Biochemist: This site on a bacterial helix-turn-helix domain-containing protein is mostly helical, and it mixes acidic side chains with a lysine, glutamines and aromatic rings. How does an antibody Fv satisfy charged and greasy groups so close together?

The target sequence is: MNPRPLTDREQHLIDRYSYCQLGMTPQTFYAKWHVSQEAIAAICSRSTSTVRCWFRRGRSYRRPTAIDLRHLALMDFLLEHFEQMPPDLGTALCPPQQSKTEAQRRQKSIPP

The starting Fv is: VH: EVQLVESGGGLVQPGGSLRLSCAASGFTFSYFIMNWVRQAPGKGLEWVGQIRSKADGGTTHYAESVKGRFTISRDDSKNSLYLQMNSLKTEDTAVYYCARQKPGSRHLAYWGQGTTVTVSS VL: DIVMTQTPLSLSVTPGQPASISCKSSQSVEAKYGLQYLNWVLQKPGQSPQRLIYEASKRASGVPDRFSGSGSGTDFTLKISRVEAEDVGVYYCMQTLELVTFGQGTKLEIK

This is the structural model for those sequences.
Amino acid sequence: MNPRPLTDREQHLIDRYSYCQLGMTPQTFYAKWHVSQEAIAAICSRSTSTVRCWFRRGRSYRRPTAIDLRHLALMDFLLEHFEQMPPDLGTALCPPQQSKTEAQRRQKSIPP
Amino acid sequence: EVQLVESGGGLVQPGGSLRLSCAASGFTFSYFIMNWVRQAPGKGLEWVGQIRSKADGGTTHYAESVKGRFTISRDDSKNSLYLQMNSLKTEDTAVYYCARQKPGSRHLAYWGQGTTVTVSS
Amino acid sequence: DIVMTQTPLSLSVTPGQPASISCKSSQSVEAKYGLQYLNWVLQKPGQSPQRLIYEASKRASGVPDRFSGSGSGTDFTLKISRVEAEDVGVYYCMQTLELVTFGQGTKLEIK
Repeated sequence: MNPRPLTDREQHLIDRYSYCQLGMTPQTFYAKWHVSQEAIAAICSRSTSTVRCWFRRGRSYRRPTAIDLRHLALMDFLLEHFEQMPPDLGTALCPPQQSKTEAQRRQKSIPP
Repeated sequence: EVQLVESGGGLVQPGGSLRLSCAASGFTFSYFIMNWVRQAPGKGLEWVGQIRSKADGGTTHYAESVKGRFTISRDDSKNSLYLQMNSLKTEDTAVYYCARQKPGSRHLAYWGQGTTVTVSS
Repeated sequence: DIVMTQTPLSLSVTPGQPASISCKSSQSVEAKYGLQYLNWVLQKPGQSPQRLIYEASKRASGVPDRFSGSGSGTDFTLKISRVEAEDVGVYYCMQTLELVTFGQGTKLEIK
């Protein structure tokens, strides 16, 4: 089966999302939210050792990927704006039968 | 919906005491930094003090003009913020607002309607 | 203590015209890595204050895009591209880097 063509509105949304260059550095995220490196690792789906390298100086420094920066920017948005989102957002993104651990992480990190 | 409702304002003589309350609903109260802000008649906004979340140490901080006379406390089980005002002066006459401050971004997004305190002989 | 100074303290504007309010802090309100803990609030007549701008330039939810904030460090500006009757009130800048401090307020009126 061939992929369906996108509508103009769908294409505009995809283009806007891609063009935005959405990203937030781990340093800015930490300075703003003061969460642990374990929490940052969970947000980015990375090991704690990888995240530790993002905060080192000089030759030990390792750059986060564009995807890592995007995960942090999206979490910053969720932490800032969750109260203005649909009340069932957590269940819609992670239904209970798919991931209990994911629902537990979201419940702990997002205020009501 | 997020709501903050102040109460306990009234008329009091200089040197007297008064206790204000702020009842919160519609959010996880224990997560937020809570502030008291006042506005004297015809004047601008003046920060009075704040209390941080218990998880962030539960510390209180005060403007110099009220330090030693005012005490901020919170009861997370009752979703309530308190301001104990002692040794009141006529300069303390104002509308007192409670305001919710989000950790991280730190802006004061939600304010109550205010309660009026009048200190006069 | 960080002192916040607003200019002008009063502003009278013909509807549809732009308005601009300056806020200067006695110390930088920039946190590490460029976070600007500078906020703008509006107090309409007879109402409690309401948020407009946070982090110097981010509009709060529900704030029209005719409002914009800019600046960094010690110098900040709030602009209204086309003033409307509903914009009347007192505008305060507010720093949240070190506790909380308000500017004196700028009263916006319609001519």

Structural biologist: All the structures and binding outcomes here are computed, not measured. Numbering runs sequentially along each chain, without an antibody scheme. At the start, heavy CDR-H3 meets target Trp33, Leu79, Glu80, Glu83 and Gln84. Light CDR-L1 covers target Gln27, Thr28, Ala31 and Lys32, and light Tyr54 lies against target Glu80 and His81.

Biochemist: What happens in the first trial, heavy G104W?

Structural biologist: It ranks far worse than the start, which remains the current lead. Heavy Gly104, in CDR-H3, only grazes target Lys32 and Trp33. With tryptophan there, no reliable binding arrangement emerges. The indole may not fit, or the loop may need glycine's backbone freedom.

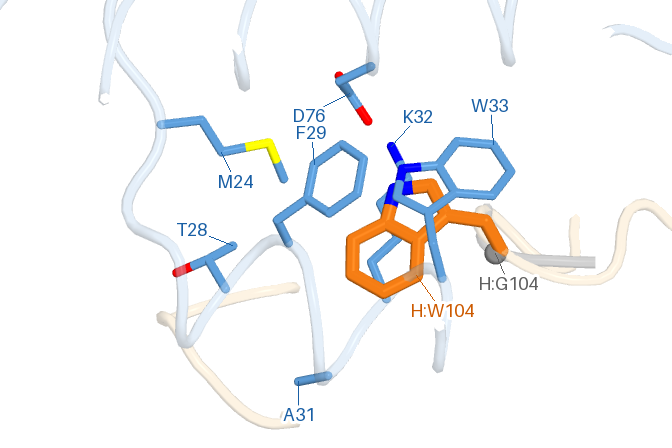
Heavy G104W is overlaid on the earlier design's pose near target Lys32 and Trp33, with the old side chain gray, the new one orange and target residues blue. Here and below, any dashes link polar atoms that lie close in one sampled model; the text goes by what most predictions agree on, which may be fewer bonds.

Biochemist: And heavy K102N, in the same loop?

Structural biologist: That ranks better and becomes the current lead. The lysine rests against target Trp33 and Glu80 and hydrogen-bonds to the backbone of target Leu79. Asparagine instead donates a hydrogen bond to target Glu80, while heavy His107 loses its own bond to that residue. Heavy Pro103 now meets target Trp33, heavy Val2 reaches target Glu83, and light Arg51 touches target Gln84. The shorter side chain may let its neighbours settle closer.

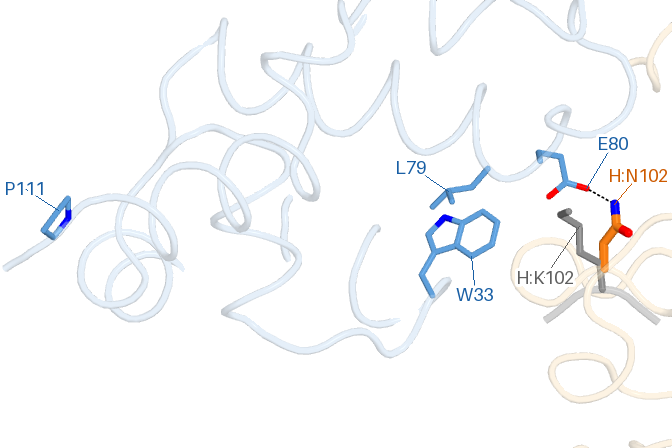
Heavy K102N is shown with target Trp33, Leu79 and Glu80.

Biochemist: How does heavy S105N fare?

Structural biologist: Far worse, so the serine stays. Heavy Ser105 hydrogen-bonds to target Glu80 through both its backbone and its hydroxyl, whereas the variant cannot be placed on the target with confidence. Asparagine can donate hydrogen bonds too, but its longer reach probably spoils the geometry.

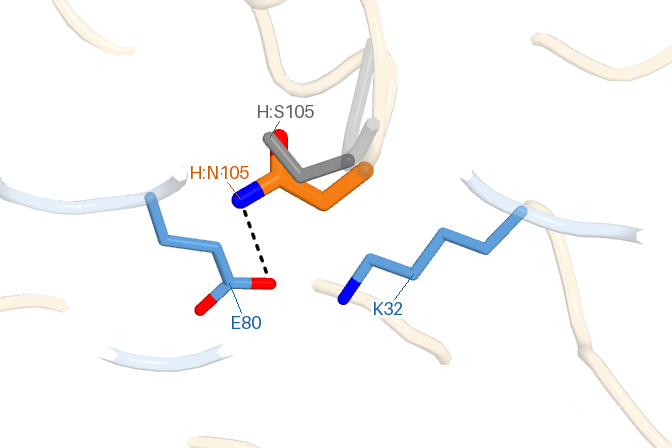
Heavy S105N is shown with target Lys32 and Glu80.

Biochemist: What about heavy A55K, in CDR-H2?

Structural biologist: The ranking is essentially unchanged, and the current lead stands. Neither alanine nor lysine keeps any contact with the target, so the added charge has no evident partner.

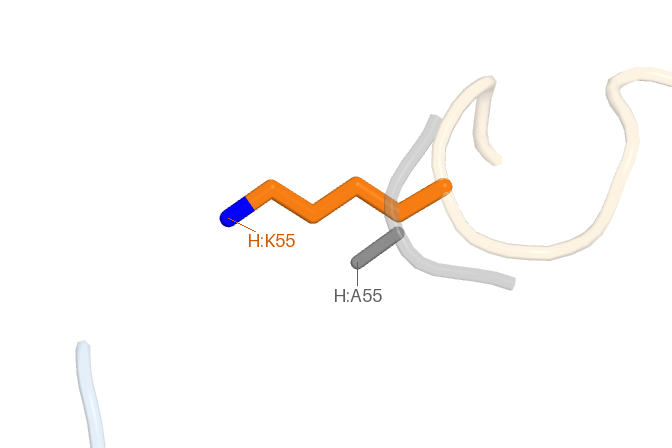
Heavy A55K is shown with no target residue close enough to draw.

Biochemist: What does the framework substitution light Y54N do?

Structural biologist: It ranks worse and is dropped. The tyrosine lies against target Glu80 and His81 and hydrogen-bonds to that histidine, while asparagine merely brushes the glutamate. Target Gln84 also loses its hydrogen bond from heavy Tyr110 and its packing with light Arg51 and Ser61. I infer that the ring helps seat this whole part of the interface.

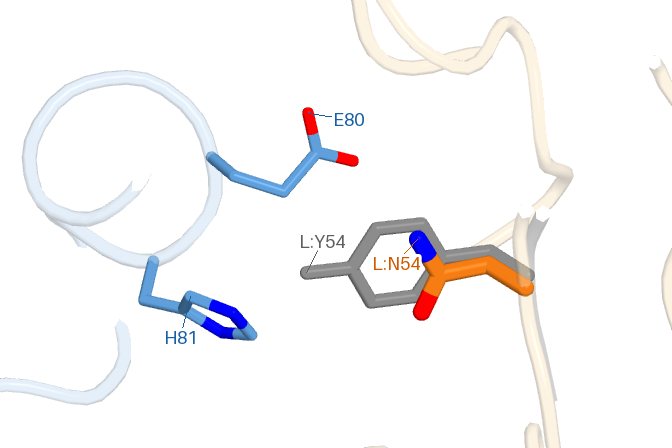
Light Y54N is shown beside target Glu80 and His81.

Biochemist: Back in CDR-H3, how does heavy G104L compare?

Structural biologist: This trial ranks far worse than the current lead, and glycine is kept. Heavy Gly104 sits at the edge of contact with target Lys32, Trp33 and Glu80, and the leucine variant yields no trustworthy complex. An aliphatic side chain thus fares like the aromatic one, which suggests a problem of space or backbone shape.

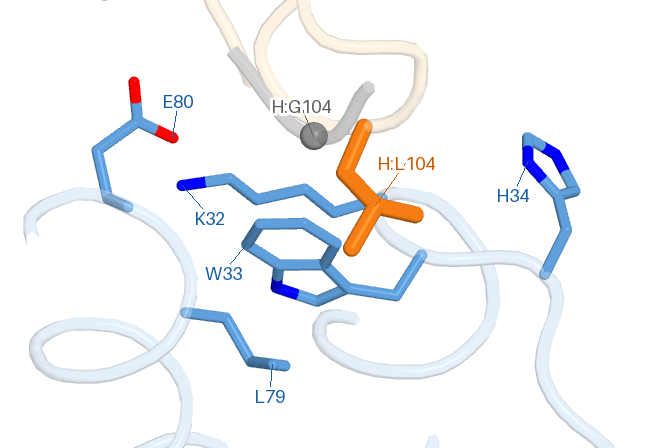
Heavy G104L is overlaid on the earlier design's pose near target Lys32, Trp33 and Glu80.

Biochemist: And heavy N102H?

Structural biologist: It ranks far worse, so asparagine remains. Histidine leans on target Trp33 but gives up the hydrogen bond to target Glu80. Heavy Pro103 comes away from that tryptophan, and light Arg51 and Ser61 come away from target Gln84. Both lysine and histidine touch the tryptophan themselves and rank below asparagine, so a compact donor directed at the glutamate seems to suit this position.

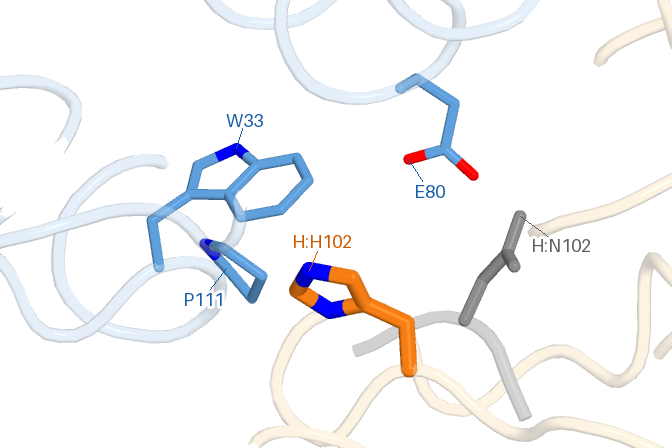
Heavy N102H is shown with target Trp33 and Glu80.

Biochemist: What comes of pairing heavy A55K with heavy H107S?

Structural biologist: The pair ranks better, and both substitutions enter the current lead. Heavy His107 has no persistent contact by this stage, and serine only skims target Glu80. Around it, however, light Arg51 trades its packing on target Gln84 for a salt bridge with target Glu80, and heavy Asn102 now presses against that glutamate. Light Leu35 loses touch with target Ala31. Heavy Lys55 still contacts nothing on the target and makes no real difference alone, so the serine is the likely cause, perhaps by making room around the carboxylate.

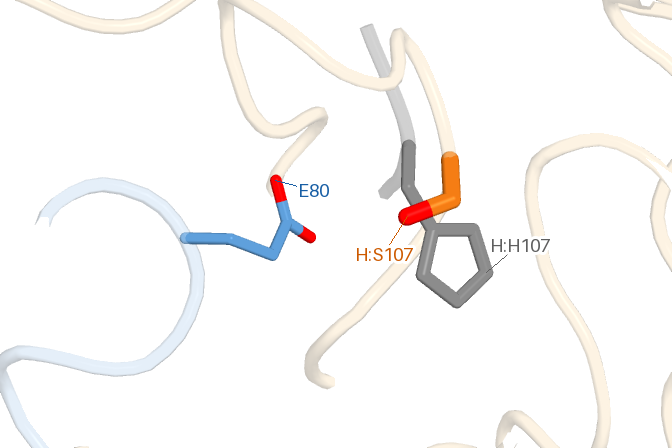
Heavy H107S is shown near target Glu80.

Biochemist: How about light Y54K together with light S61H?

Structural biologist: Together they rank worse, and neither is kept. Light Lys54 forms a salt bridge with target Glu80 and still hydrogen-bonds to target His81, but lacks the tyrosine's packing against that histidine. In CDR-L2, light His61 touches target Gln84 as serine does. Light Leu35 regains target Ala31, while light Lys58 loses its salt bridge with target Asp76. The new charge pair may not repay these losses, though the two substitutions cannot be judged separately.

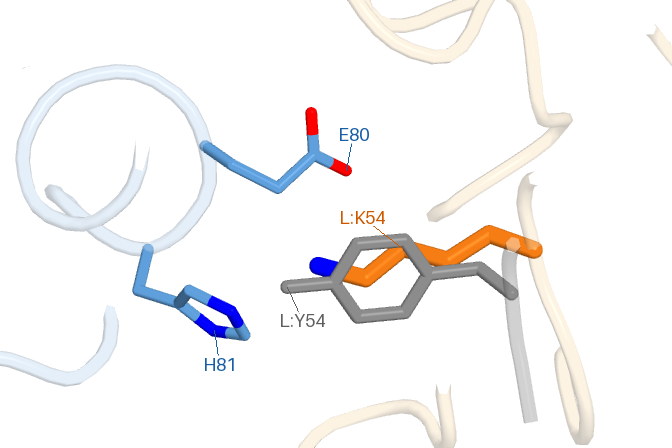
Light Y54K is shown beside target Glu80 and His81.

Biochemist: What is the result for heavy R100L with light E55Y?

Structural biologist: A far worse ranking, which leaves the current lead in place. Heavy Arg100 forms a salt bridge with target Glu83, and light Glu55 both pairs with and lies against target Lys32. With both charges removed, the Fv has no convincing placement. Lost charge complementarity is a plausible reason, but this trial cannot say which substitution matters more.

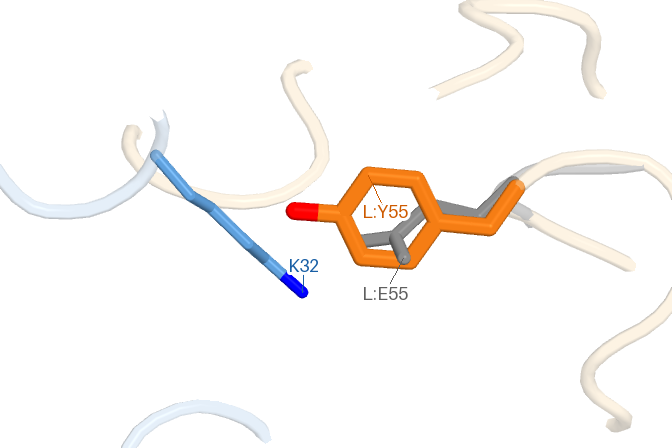
Light E55Y is overlaid on the earlier design's pose beside target Lys32.

Biochemist: And light T96S with light L99G, in CDR-L3?

Structural biologist: That variant ranks about level with the current lead and is not carried forward. Neither position engages the target consistently, before or after, which probably explains why smaller side chains are tolerated.

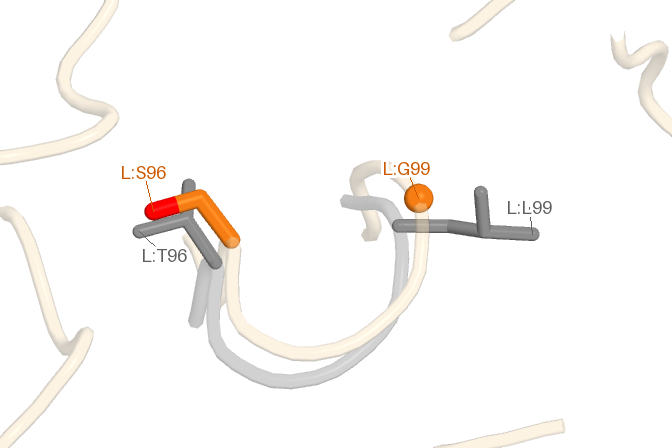
Light T96S and L99G are shown with no target residue close enough to draw.

Biochemist: Where does heavy G26M, in CDR-H1, land?

Structural biologist: In about the same place, so the current lead is unchanged. The glycine has only a glancing contact with target Glu83, and methionine finds no lasting partner for its extra hydrophobic surface.

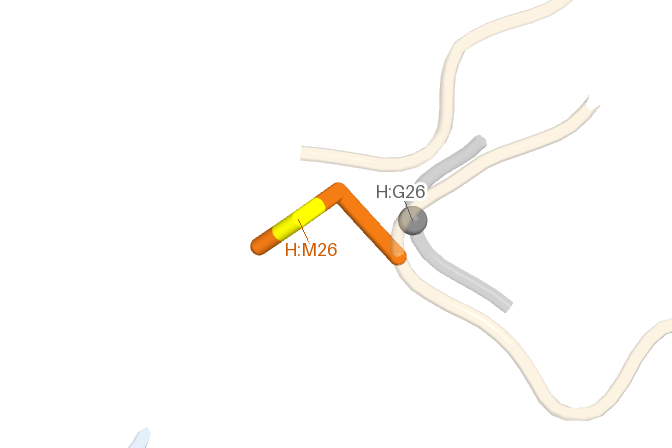
Heavy G26M is shown with no target residue in drawing range.

Biochemist: What about light Y54F combined with light S61L?

Structural biologist: This combination ranks better and becomes the current lead. Light Phe54 gives up the hydrogen bond to target His81 but keeps a ring against that residue and target Glu80. Where light Ser61 touches only target Gln84, leucine also reaches target Phe77 and His81. Covering those rings with a nonpolar side chain could explain the gain, although neither substitution is tested alone.

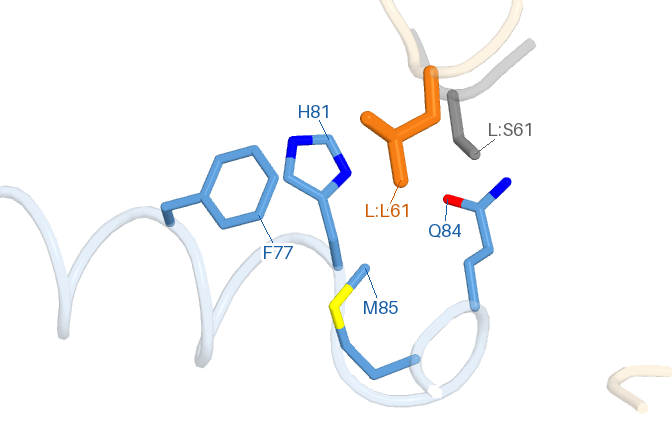
Light S61L is shown among target Phe77, His81, Gln84 and Met85.

Biochemist: How does light L61I do?

Structural biologist: It ranks much the same, and leucine stays. Isoleucine meets the same target residues, Phe77, His81 and Gln84, so this patch seems indifferent to where the side chain branches.

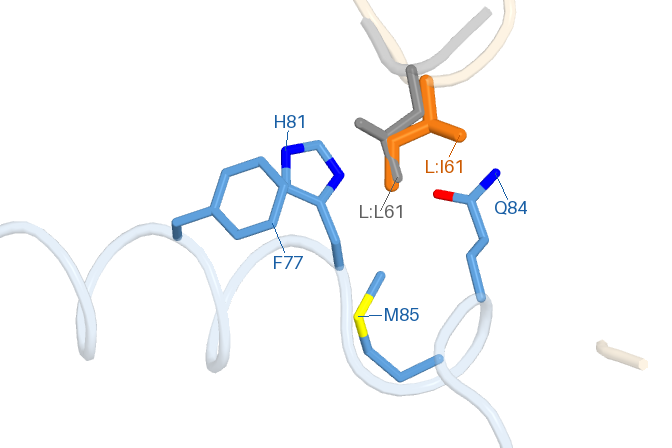
Light L61I is shown among target Phe77, His81, Gln84 and Met85.

Biochemist: And heavy S105N on this background?

Structural biologist: It ranks far worse, and serine is retained. The serine's hydrogen bond to target Glu80 gives way to faint contacts with target Lys32 and Glu80. Heavy Asn102 loses its hydrogen bonds to that glutamate's side chain and backbone, light Arg51 loses its salt bridge to it, and light Glu55 ends up near it, acid against acid. A slightly larger side chain appears to upset the whole polar network.

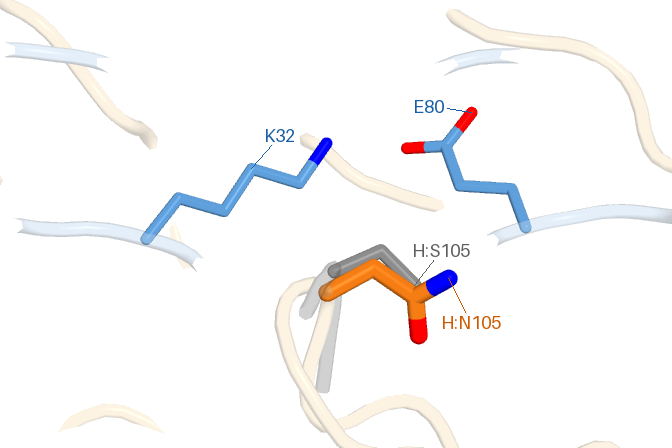
Heavy S105N is shown next to target Lys32 and Glu80.

Biochemist: Which design ranks best overall?

Structural biologist: The one carrying heavy A55K, K102N and H107S with light Y54F and S61L. It ranks far better than the start, and its interface is predicted with moderate confidence.

Its sequence is: VH: EVQLVESGGGLVQPGGSLRLSCAASGFTFSYFIMNWVRQAPGKGLEWVGQIRSKKDGGTTHYAESVKGRFTISRDDSKNSLYLQMNSLKTEDTAVYYCARQNPGSRSLAYWGQGTTVTVSS VL: DIVMTQTPLSLSVTPGQPASISCKSSQSVEAKYGLQYLNWVLQKPGQSPQRLIFEASKRALGVPDRFSGSGSGTDFTLKISRVEAEDVGVYYCMQTLELVTFGQGTKLEIK

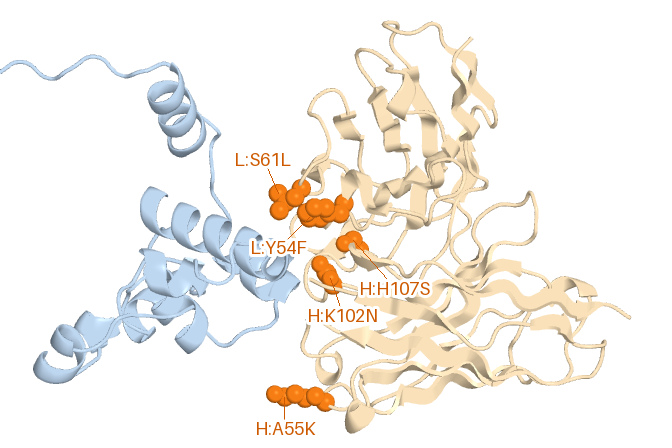
The final complex is shown with the target pale blue, the binder pale orange and the side chains that differ from the start as orange spheres.

Biochemist: So what does this target want from a binder?

Structural biologist: The predictions favor surrounding target Glu80 with compact hydrogen-bond donors, heavy Asn102 and Ser105, and the positive charge of light Arg51. Nearby, they prefer glycine at heavy 104 and serine over histidine at heavy 107. They also favor keeping the charge pairs of heavy Arg100 with target Glu83 and light Glu55 with target Lys32, though these are only tested together. Light Lys58 adds a salt bridge with target Asp76.

For packing, the best-ranked designs put an aromatic ring at light 54 against target Glu80 and His81, and leucine or isoleucine at light 61 over target Phe77, His81 and Gln84. Heavy Pro103 rests on target Trp33, while light Tyr33 and Leu35 cover the stretch from target Gln27 to Lys32.

The predictions argue against bulk at heavy 104, asparagine at heavy 105, histidine or lysine at heavy 102, and losing the ring at light 54. The substitutions tried in CDR-H1, CDR-H2 and CDR-L3, at or beyond the rim of the interface, make little difference to predicted binding.